# Editing a minibinder against a Colwelliaceae response regulatory domain

The target is a response regulatory domain-containing protein from Colwelliaceae.

Target sequence: MTETANVAQRASNNLILLIDDQPIFLKAIAALLEELGYRVTPTSCPMEAIQFFKEKSYFLVLCDLYMSSLSGYKLLTRFNHDKPEQVCCLMTGAELDEPLLKKTLRLNNVKGYIKKPIKFEELDRLLANIKKQQLSV

Starting binder sequence: MSETEEERREKRRQAKAERDEVLQLFGLALNALKQMKDPEKIRRKAKEVKEESLEELRAISRRAEENEDEIEDDEELIEEQYEEFLDEL

Predicted structure:
Amino acid sequence: MTETANVAQRASNNLILLIDDQPIFLKAIAALLEELGYRVTPTSCPMEAIQFFKEKSYFLVLCDLYMSSLSGYKLLTRFNHDKPEQVCCLMTGAELDEPLLKKTLRLNNVKGYIKKPIKFEELDRLLANIKKQQLSV
Amino acid sequence: MSETEEERREKRRQAKAERDEVLQLFGLALNALKQMKDPEKIRRKAKEVKEESLEELRAISRRAEENEDEIEDDEELIEEQYEEFLDEL
Repeated sequence: MTETANVAQRASNNLILLIDDQPIFLKAIAALLEELGYRVTPTSCPMEAIQFFKEKSYFLVLCDLYMSSLSGYKLLTRFNHDKPEQVCCLMTGAELDEPLLKKTLRLNNVKGYIKKPIKFEELDRLLANIKKQQLSV
Repeated sequence: MSETEEERREKRRQAKAERDEVLQLFGLALNALKQMKDPEKIRRKAKEVKEESLEELRAISRRAEENEDEIEDDEELIEEQYEEFLDEL
């Protein structure tokens, strides 16, 4: 698989890997993302997320910061090592000055974040910005 | 080796806290869904979220070995909030 083929695949797909250990929240956010025209692979399990991540490239990985078994920081650190070109964003209720949030935002593969509770307009804007970035040279 | 009575009481206390969190998450999920444009799609997704929330309550109670009466009030709150949500669409 060439790097050019991988970039073209990400730019042309609408797949989102959605990771949050709260199943109720997953269903609601997946519905919002589908409303915006994306196809969602939801998971409440970080280990399952790692497996899904190995199998496909995504337009975006959207990941919760605080999860009980493995934090979003540790999960996205692993993703950064395994596929540094995969664009990721955080979902979080954390305040911006929280150390774990700041540390995670410094990861090269983390291109943005959205604060819970999720506002549809903010989600739409985040996704549009990511799409614009991937189409830029 | 059997569970002590103190250990059983702690399990129930933890289960109550988890059920309270489910109630909060349900409210947040409905608020997210109401931001969609199509009322019929909102109704479908809200029902799915309600069913997931009720199953989470029951799963928590089963792990804590609670009587079904323990979650009746919580289940009723979910149903009332859901019906109120539908009325507002």

All structures and effects on binding here are computed, not measured.

## F26Y and E52I

The binder's F26 grazes target I24, while E52 rests against target P23, I24 and K27. What do F26Y and E52I do together? The mutant is predicted to impair binding, so the starting design remains the current lead. Y26 still only grazes I24, and I52 loses P23. Although binder E48 and V49 gain contacts with K27, isoleucine may cover this patch less well than the longer glutamate.

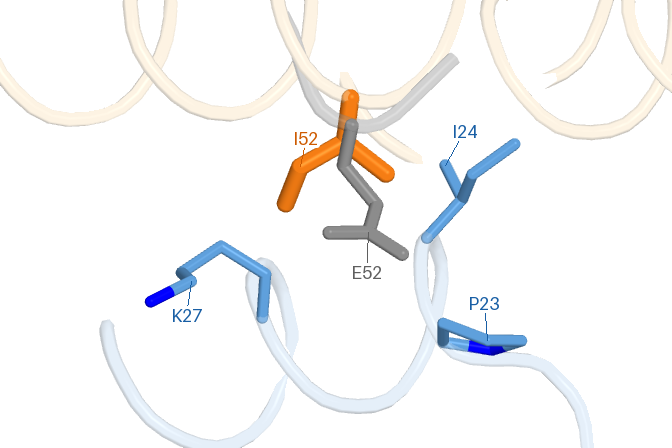
E52I beside target P23, I24 and K27, with the old side chain gray, the new one orange and target residues blue. These views use one predicted model apiece and draw its polar contacts as dashes; the text goes by what most predictions agree on, which may be fewer bonds.

## E52R and E56A

Binder E56 shares target I24 with E52. What if the pair becomes arginine and alanine? The result is a large predicted loss, with no reliable bound arrangement. A positive charge near target K27 could be responsible, as could shortening residue 56.

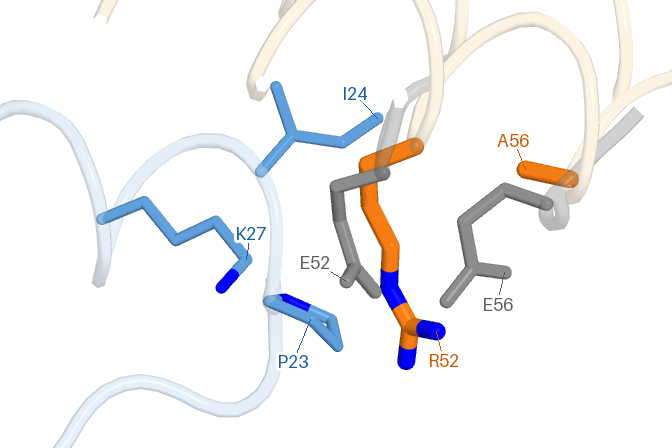
E52R and E56A with target P23, I24 and K27.

## A32L and E56T

Binder A32, in the first helix, only brushes target A28 and L32, while E56 lies against I24. How does leucine at 32 fare alongside threonine at 56? The combination is expected to help and becomes the current lead. The new leucine reaches target F25, A28, L32 and I118, whereas T56 hardly meets I24. Filling a hydrophobic hollow is the likely benefit, though the edits are not tested separately.

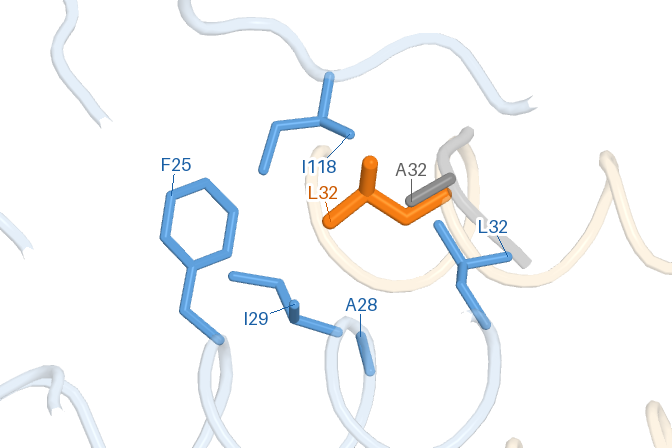
A32L among target F25, A28, I29, L32 and I118.

## L28I and A29L

Binder L28 leans on target F25, and A29 lightly touches I24, F25 and A28. What follows from L28I with A29L? This mutant scores below the current lead. L29 sits against all three target residues, but I28 only skims P117. Binder L32 exchanges F25 and A28 for K119, and Q35 loses its hydrogen bond to the target's F120 backbone. Extra bulk at 29 may be displacing the helix.

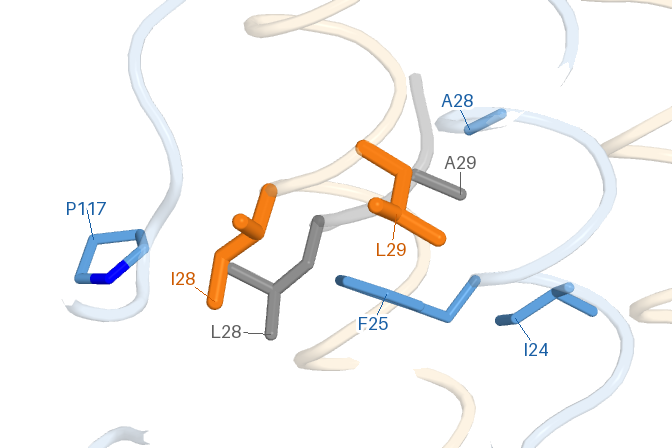
A29L and L28I near target I24, F25, A28 and P117.

## L28A

How much does binder L28's contact with target F25 matter if L28A trims it away? Predicted binding is essentially unchanged, and the current lead stands. A28 makes no lasting target contact, which suggests that the leucine's contribution is dispensable here.

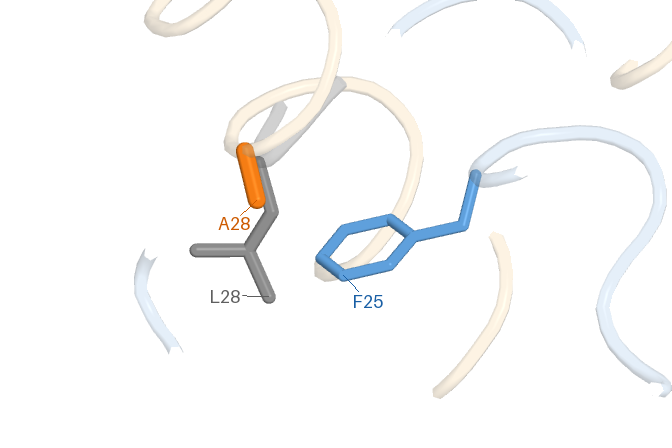
L28A next to target F25.

## E48W

Binder E48, in the second helix, just reaches target K27. What happens with tryptophan there? The edit is computed to be strongly unfavorable, and the model cannot place the binder with confidence. The large ring may not fit, and it removes a negative charge near the lysine.

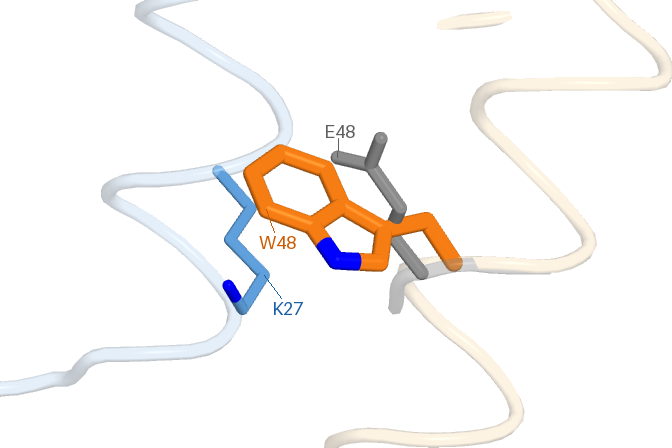
E48W beside target K27.

## K37S and E48R

The backbone of binder loop residue K37 hydrogen-bonds to target E35. How does K37S fare with E48R, at the position that grazes target K27? The mutant scores far below the current lead. S37 keeps the backbone bond and adds another hydrogen bond to E35, while R48 still grazes K27. These contacts do not explain the drop, but charge might: a positive group leaves E35's neighborhood and another arrives near K27.

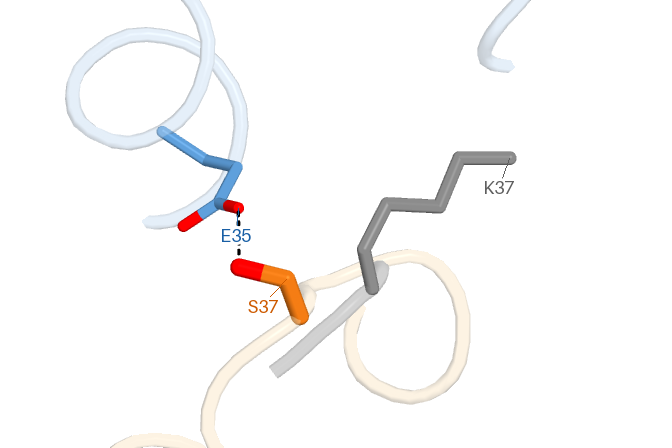
K37S beside target E35.

## L25F and E48W

Binder L25 lies against target Q22 and I24. What if it becomes phenylalanine while E48, at the edge of target K27, becomes tryptophan? The pair is expected to hurt badly. Binder F25 meets target Q22 and F25 but leaves I24, W48 skims K27, and binder E52 loses P23 and I24. Since E48W alone already brings a large predicted loss, this says little about phenylalanine.

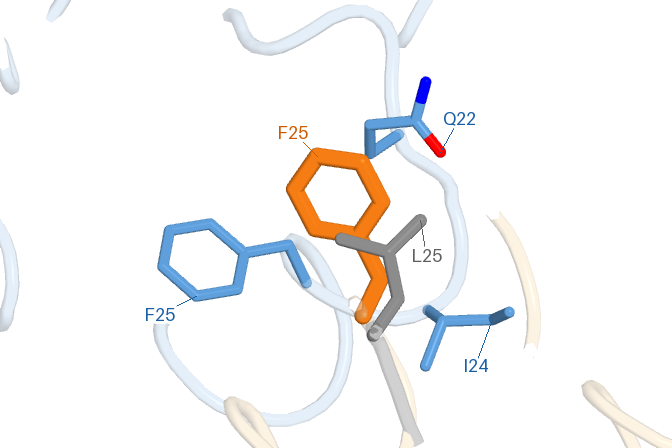
L25F with target Q22, I24 and F25.

## L25I and K45H

Binder K45 rests on target A31 and forms a salt bridge with E34. What does K45H do when L25, against target Q22 and I24, also becomes isoleucine? The mutant is predicted to improve binding, and both edits join the current lead. I25 keeps Q22 and I24 and adds target F25, while H45 retains A31 without the salt bridge. The branched isoleucine may fit this hydrophobic patch better, although either edit could supply the gain.

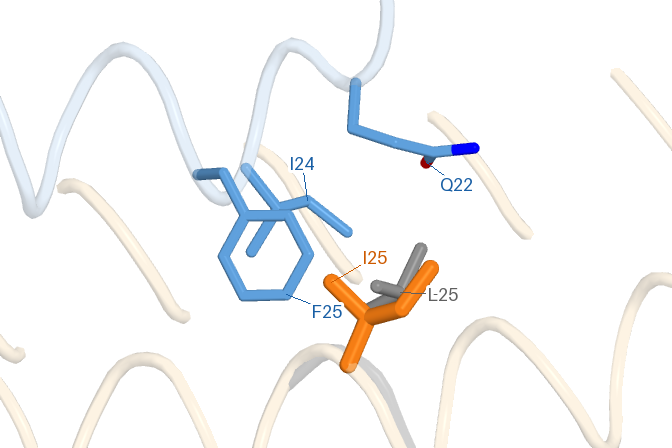
L25I with target Q22, I24 and F25.

## E10R

Binder E10 has no persistent contact with the target. Does reversing its charge with E10R matter? The mutant scores level with the current lead and is not retained. R10 also stays clear of the target, presumably too distant for its charge to count.

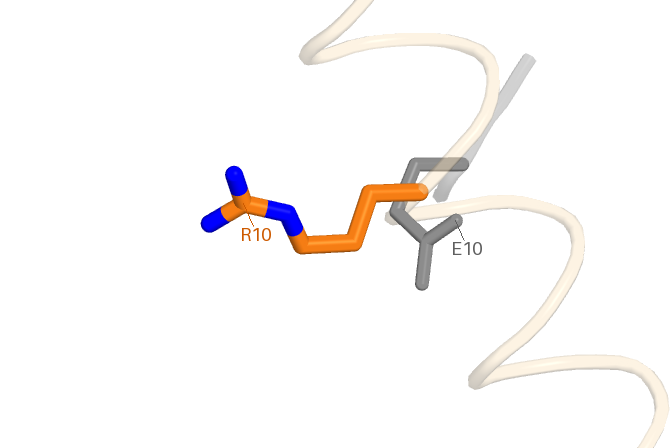
E10R, with no target residue close enough to draw.

## M36L

Binder loop residue M36 nestles against target A31, L32 and E35. What does leucine do in its place? This single edit gives a predicted gain and enters the current lead. L36 touches the same three residues, so the contacts alone offer no explanation. Leucine is less flexible than methionine and may give up less freedom on settling into the site.

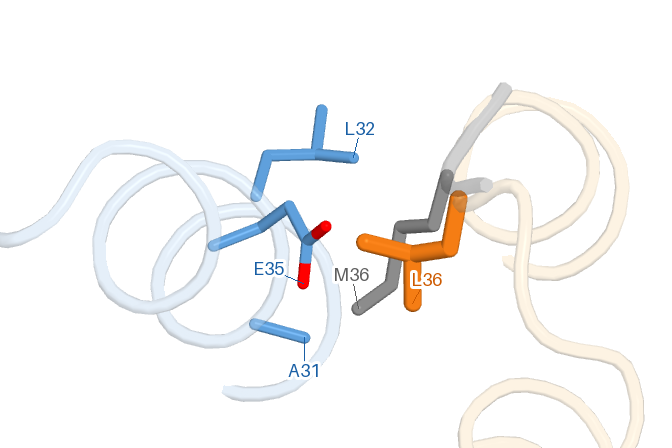
M36L against target A31, L32 and E35.

## A29V and L33G

Binder A29 brushes target I24, F25 and A28, and L33 covers target A28. What comes of valine and glycine at these positions? Together they are predicted to impair binding severely. V29 contacts A28, but G33 touches nothing steadily. Binder V22 and H45 gain contacts, yet I25, L28 and L32 all lose target F25. Crowding at 29, the missing leucine or glycine's tendency to loosen a helix could each contribute.

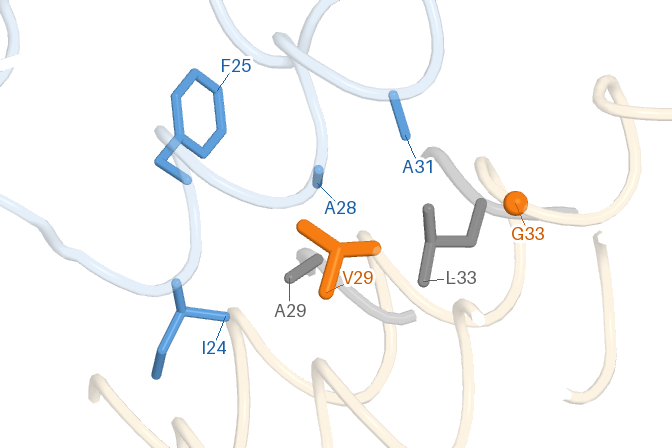
A29V and L33G near target I24, F25, A28 and A31.

## Q24R

Binder Q24 makes no steady target contact, although its neighbor I25 does. What does Q24R change? The computed effect is neutral, leaving the current lead in place. Arginine finds no lasting partner either, probably because this position points away from the interface.

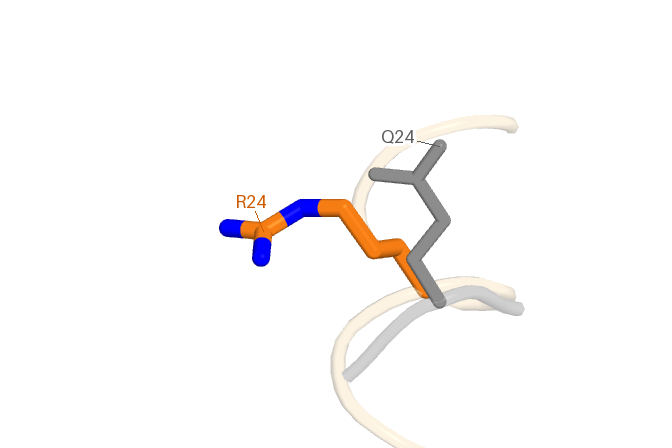
Q24R, with no target residue within drawing range.

## L32A and L36M

Binder L32 contacts target F25, A28, L32 and I118, and L36 contacts A31, L32 and E35. What if both return to their starting identities, alanine and methionine? The double reversal is computed to be unfavorable. M36 keeps the same partners, but A32 only skims target A28, I29 and L32. Binder L28 gains P117, while E52 loses P23 and S53 loses I24. This fits a role for leucine at 32, though undoing M36L could account for the loss by itself.

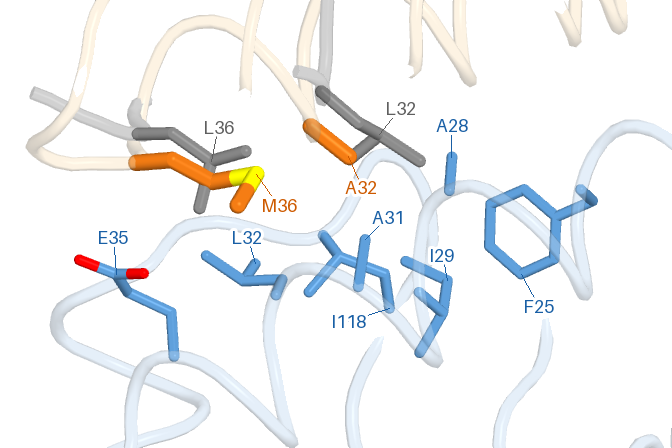
L36M and L32A with target F25, A28, I29, A31, L32, E35 and I118.

## A29S and E48D

Binder A29 sits lightly against target I24, F25 and A28, as E48 does against K27. How do serine and aspartate compare? Predicted binding stays about the same, and neither edit is kept. Both preserve those light contacts, though binder L28 loses F25. Keeping 29 small and 48 acidic seems to be tolerated.

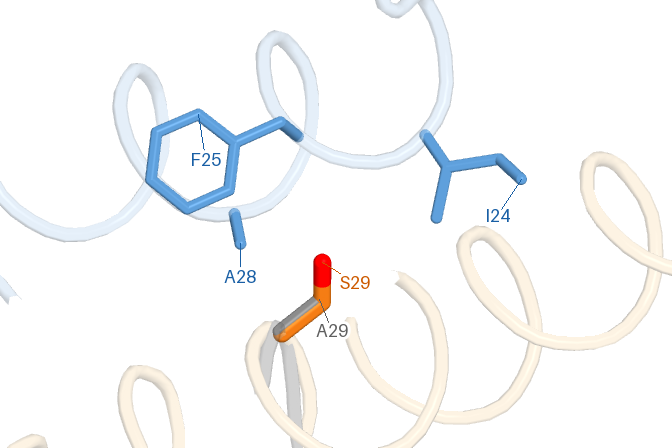
A29S near target I24, F25 and A28.

## Q35M

Binder Q35 hydrogen-bonds to the backbone of target I118 and F120 and lies against K119 and F120. What happens with the similarly sized methionine? Q35M is expected to hurt a great deal. Only the contact with F120 survives. Methionine lacks glutamine's amide, so the missing backbone hydrogen bonds are the likely cause.

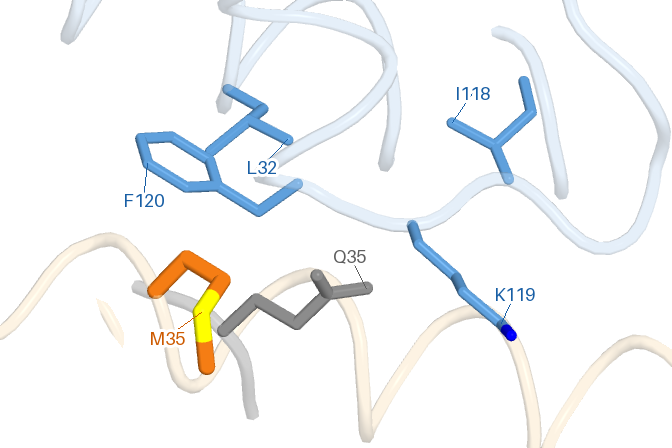
Q35M beside target L32, I118, K119 and F120.

## D74A and Q81E

Binder D74 and Q81 belong to the third helix and have no steady target partners. What do D74A and Q81E do? No appreciable change is predicted, so the current lead stays. Neither replacement engages the target, consistent with both sites lying outside the interface.

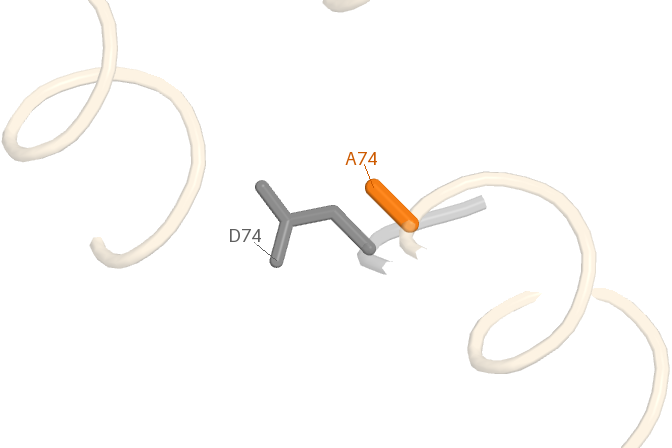
D74A, with no target residue near enough to show.

## A29K and E52W

Binder A29 grazes target I24, F25 and A28, while E52 spans P23, I24 and K27. What follows from lysine at 29 and tryptophan at 52? The mutant shows a large predicted loss and yields no dependable pose. Lysine may force length and charge into a tight hydrophobic space, and tryptophan removes the acid near K27, but their effects cannot be separated.

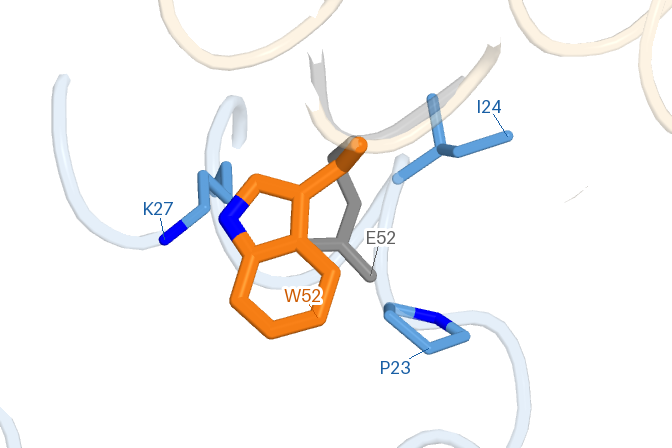
E52W laid onto the earlier design's pose, with target P23, I24 and K27.

## A29W

What if the only edit is tryptophan in place of binder A29, which brushes target I24, F25 and A28? A29W scores far below the current lead, and the binder's placement becomes uncertain. The likeliest reading is that the two helices pass too closely here to admit a large ring.

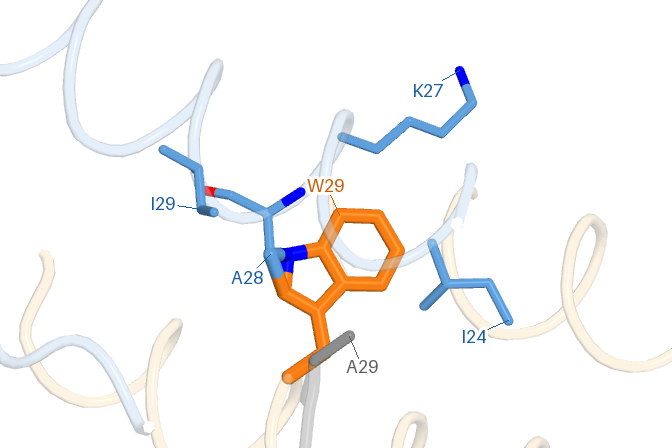
A29W near target I24, K27, A28 and I29.

## The resulting design

The best design carries L25I, A32L, M36L, K45H and E56T. Its interface is modelled with confidence, and its predicted binding is far better than that of the starting design.

Final binder sequence: MSETEEERREKRRQAKAERDEVLQIFGLALNLLKQLKDPEKIRRHAKEVKEESLETLRAISRRAEENEDEIEDDEELIEEQYEEFLDEL

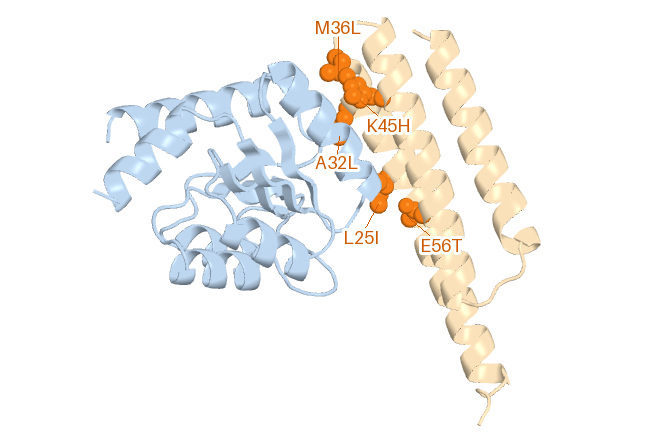
The whole final complex, with the target pale blue, the binder pale orange and side chains that differ from the start as orange spheres.

## What this target wants from a binder

The predictions favor aliphatic side chains along the target helix that bears I24, F25, A28, A31 and L32. Binder I25, L32, L33 and L36 supply them, with the clearest single-edit evidence for leucine over methionine at 36. Binder L28 also touches target F25 but appears dispensable.

Among polar residues, the predictions favor glutamine at binder position 35, hydrogen-bonded to the backbone of target I118 and F120. Acids at 48 and 52, near target K27, also appear preferred, although the evidence at 52 comes entirely from paired edits. The second helix completes the interface with K41 bridging to target E35, H45 on A31, V49 on A28 and S53 on I24.

The predictions argue for keeping position 29 as small as alanine or serine, and against tryptophan at 48 or methionine at 35. More tentatively, they discourage arginine near target K27 and glycine at 33. The edits tried at binder positions 10, 24, 74 and 81, which make no steady target contact, leave predicted binding about where it was.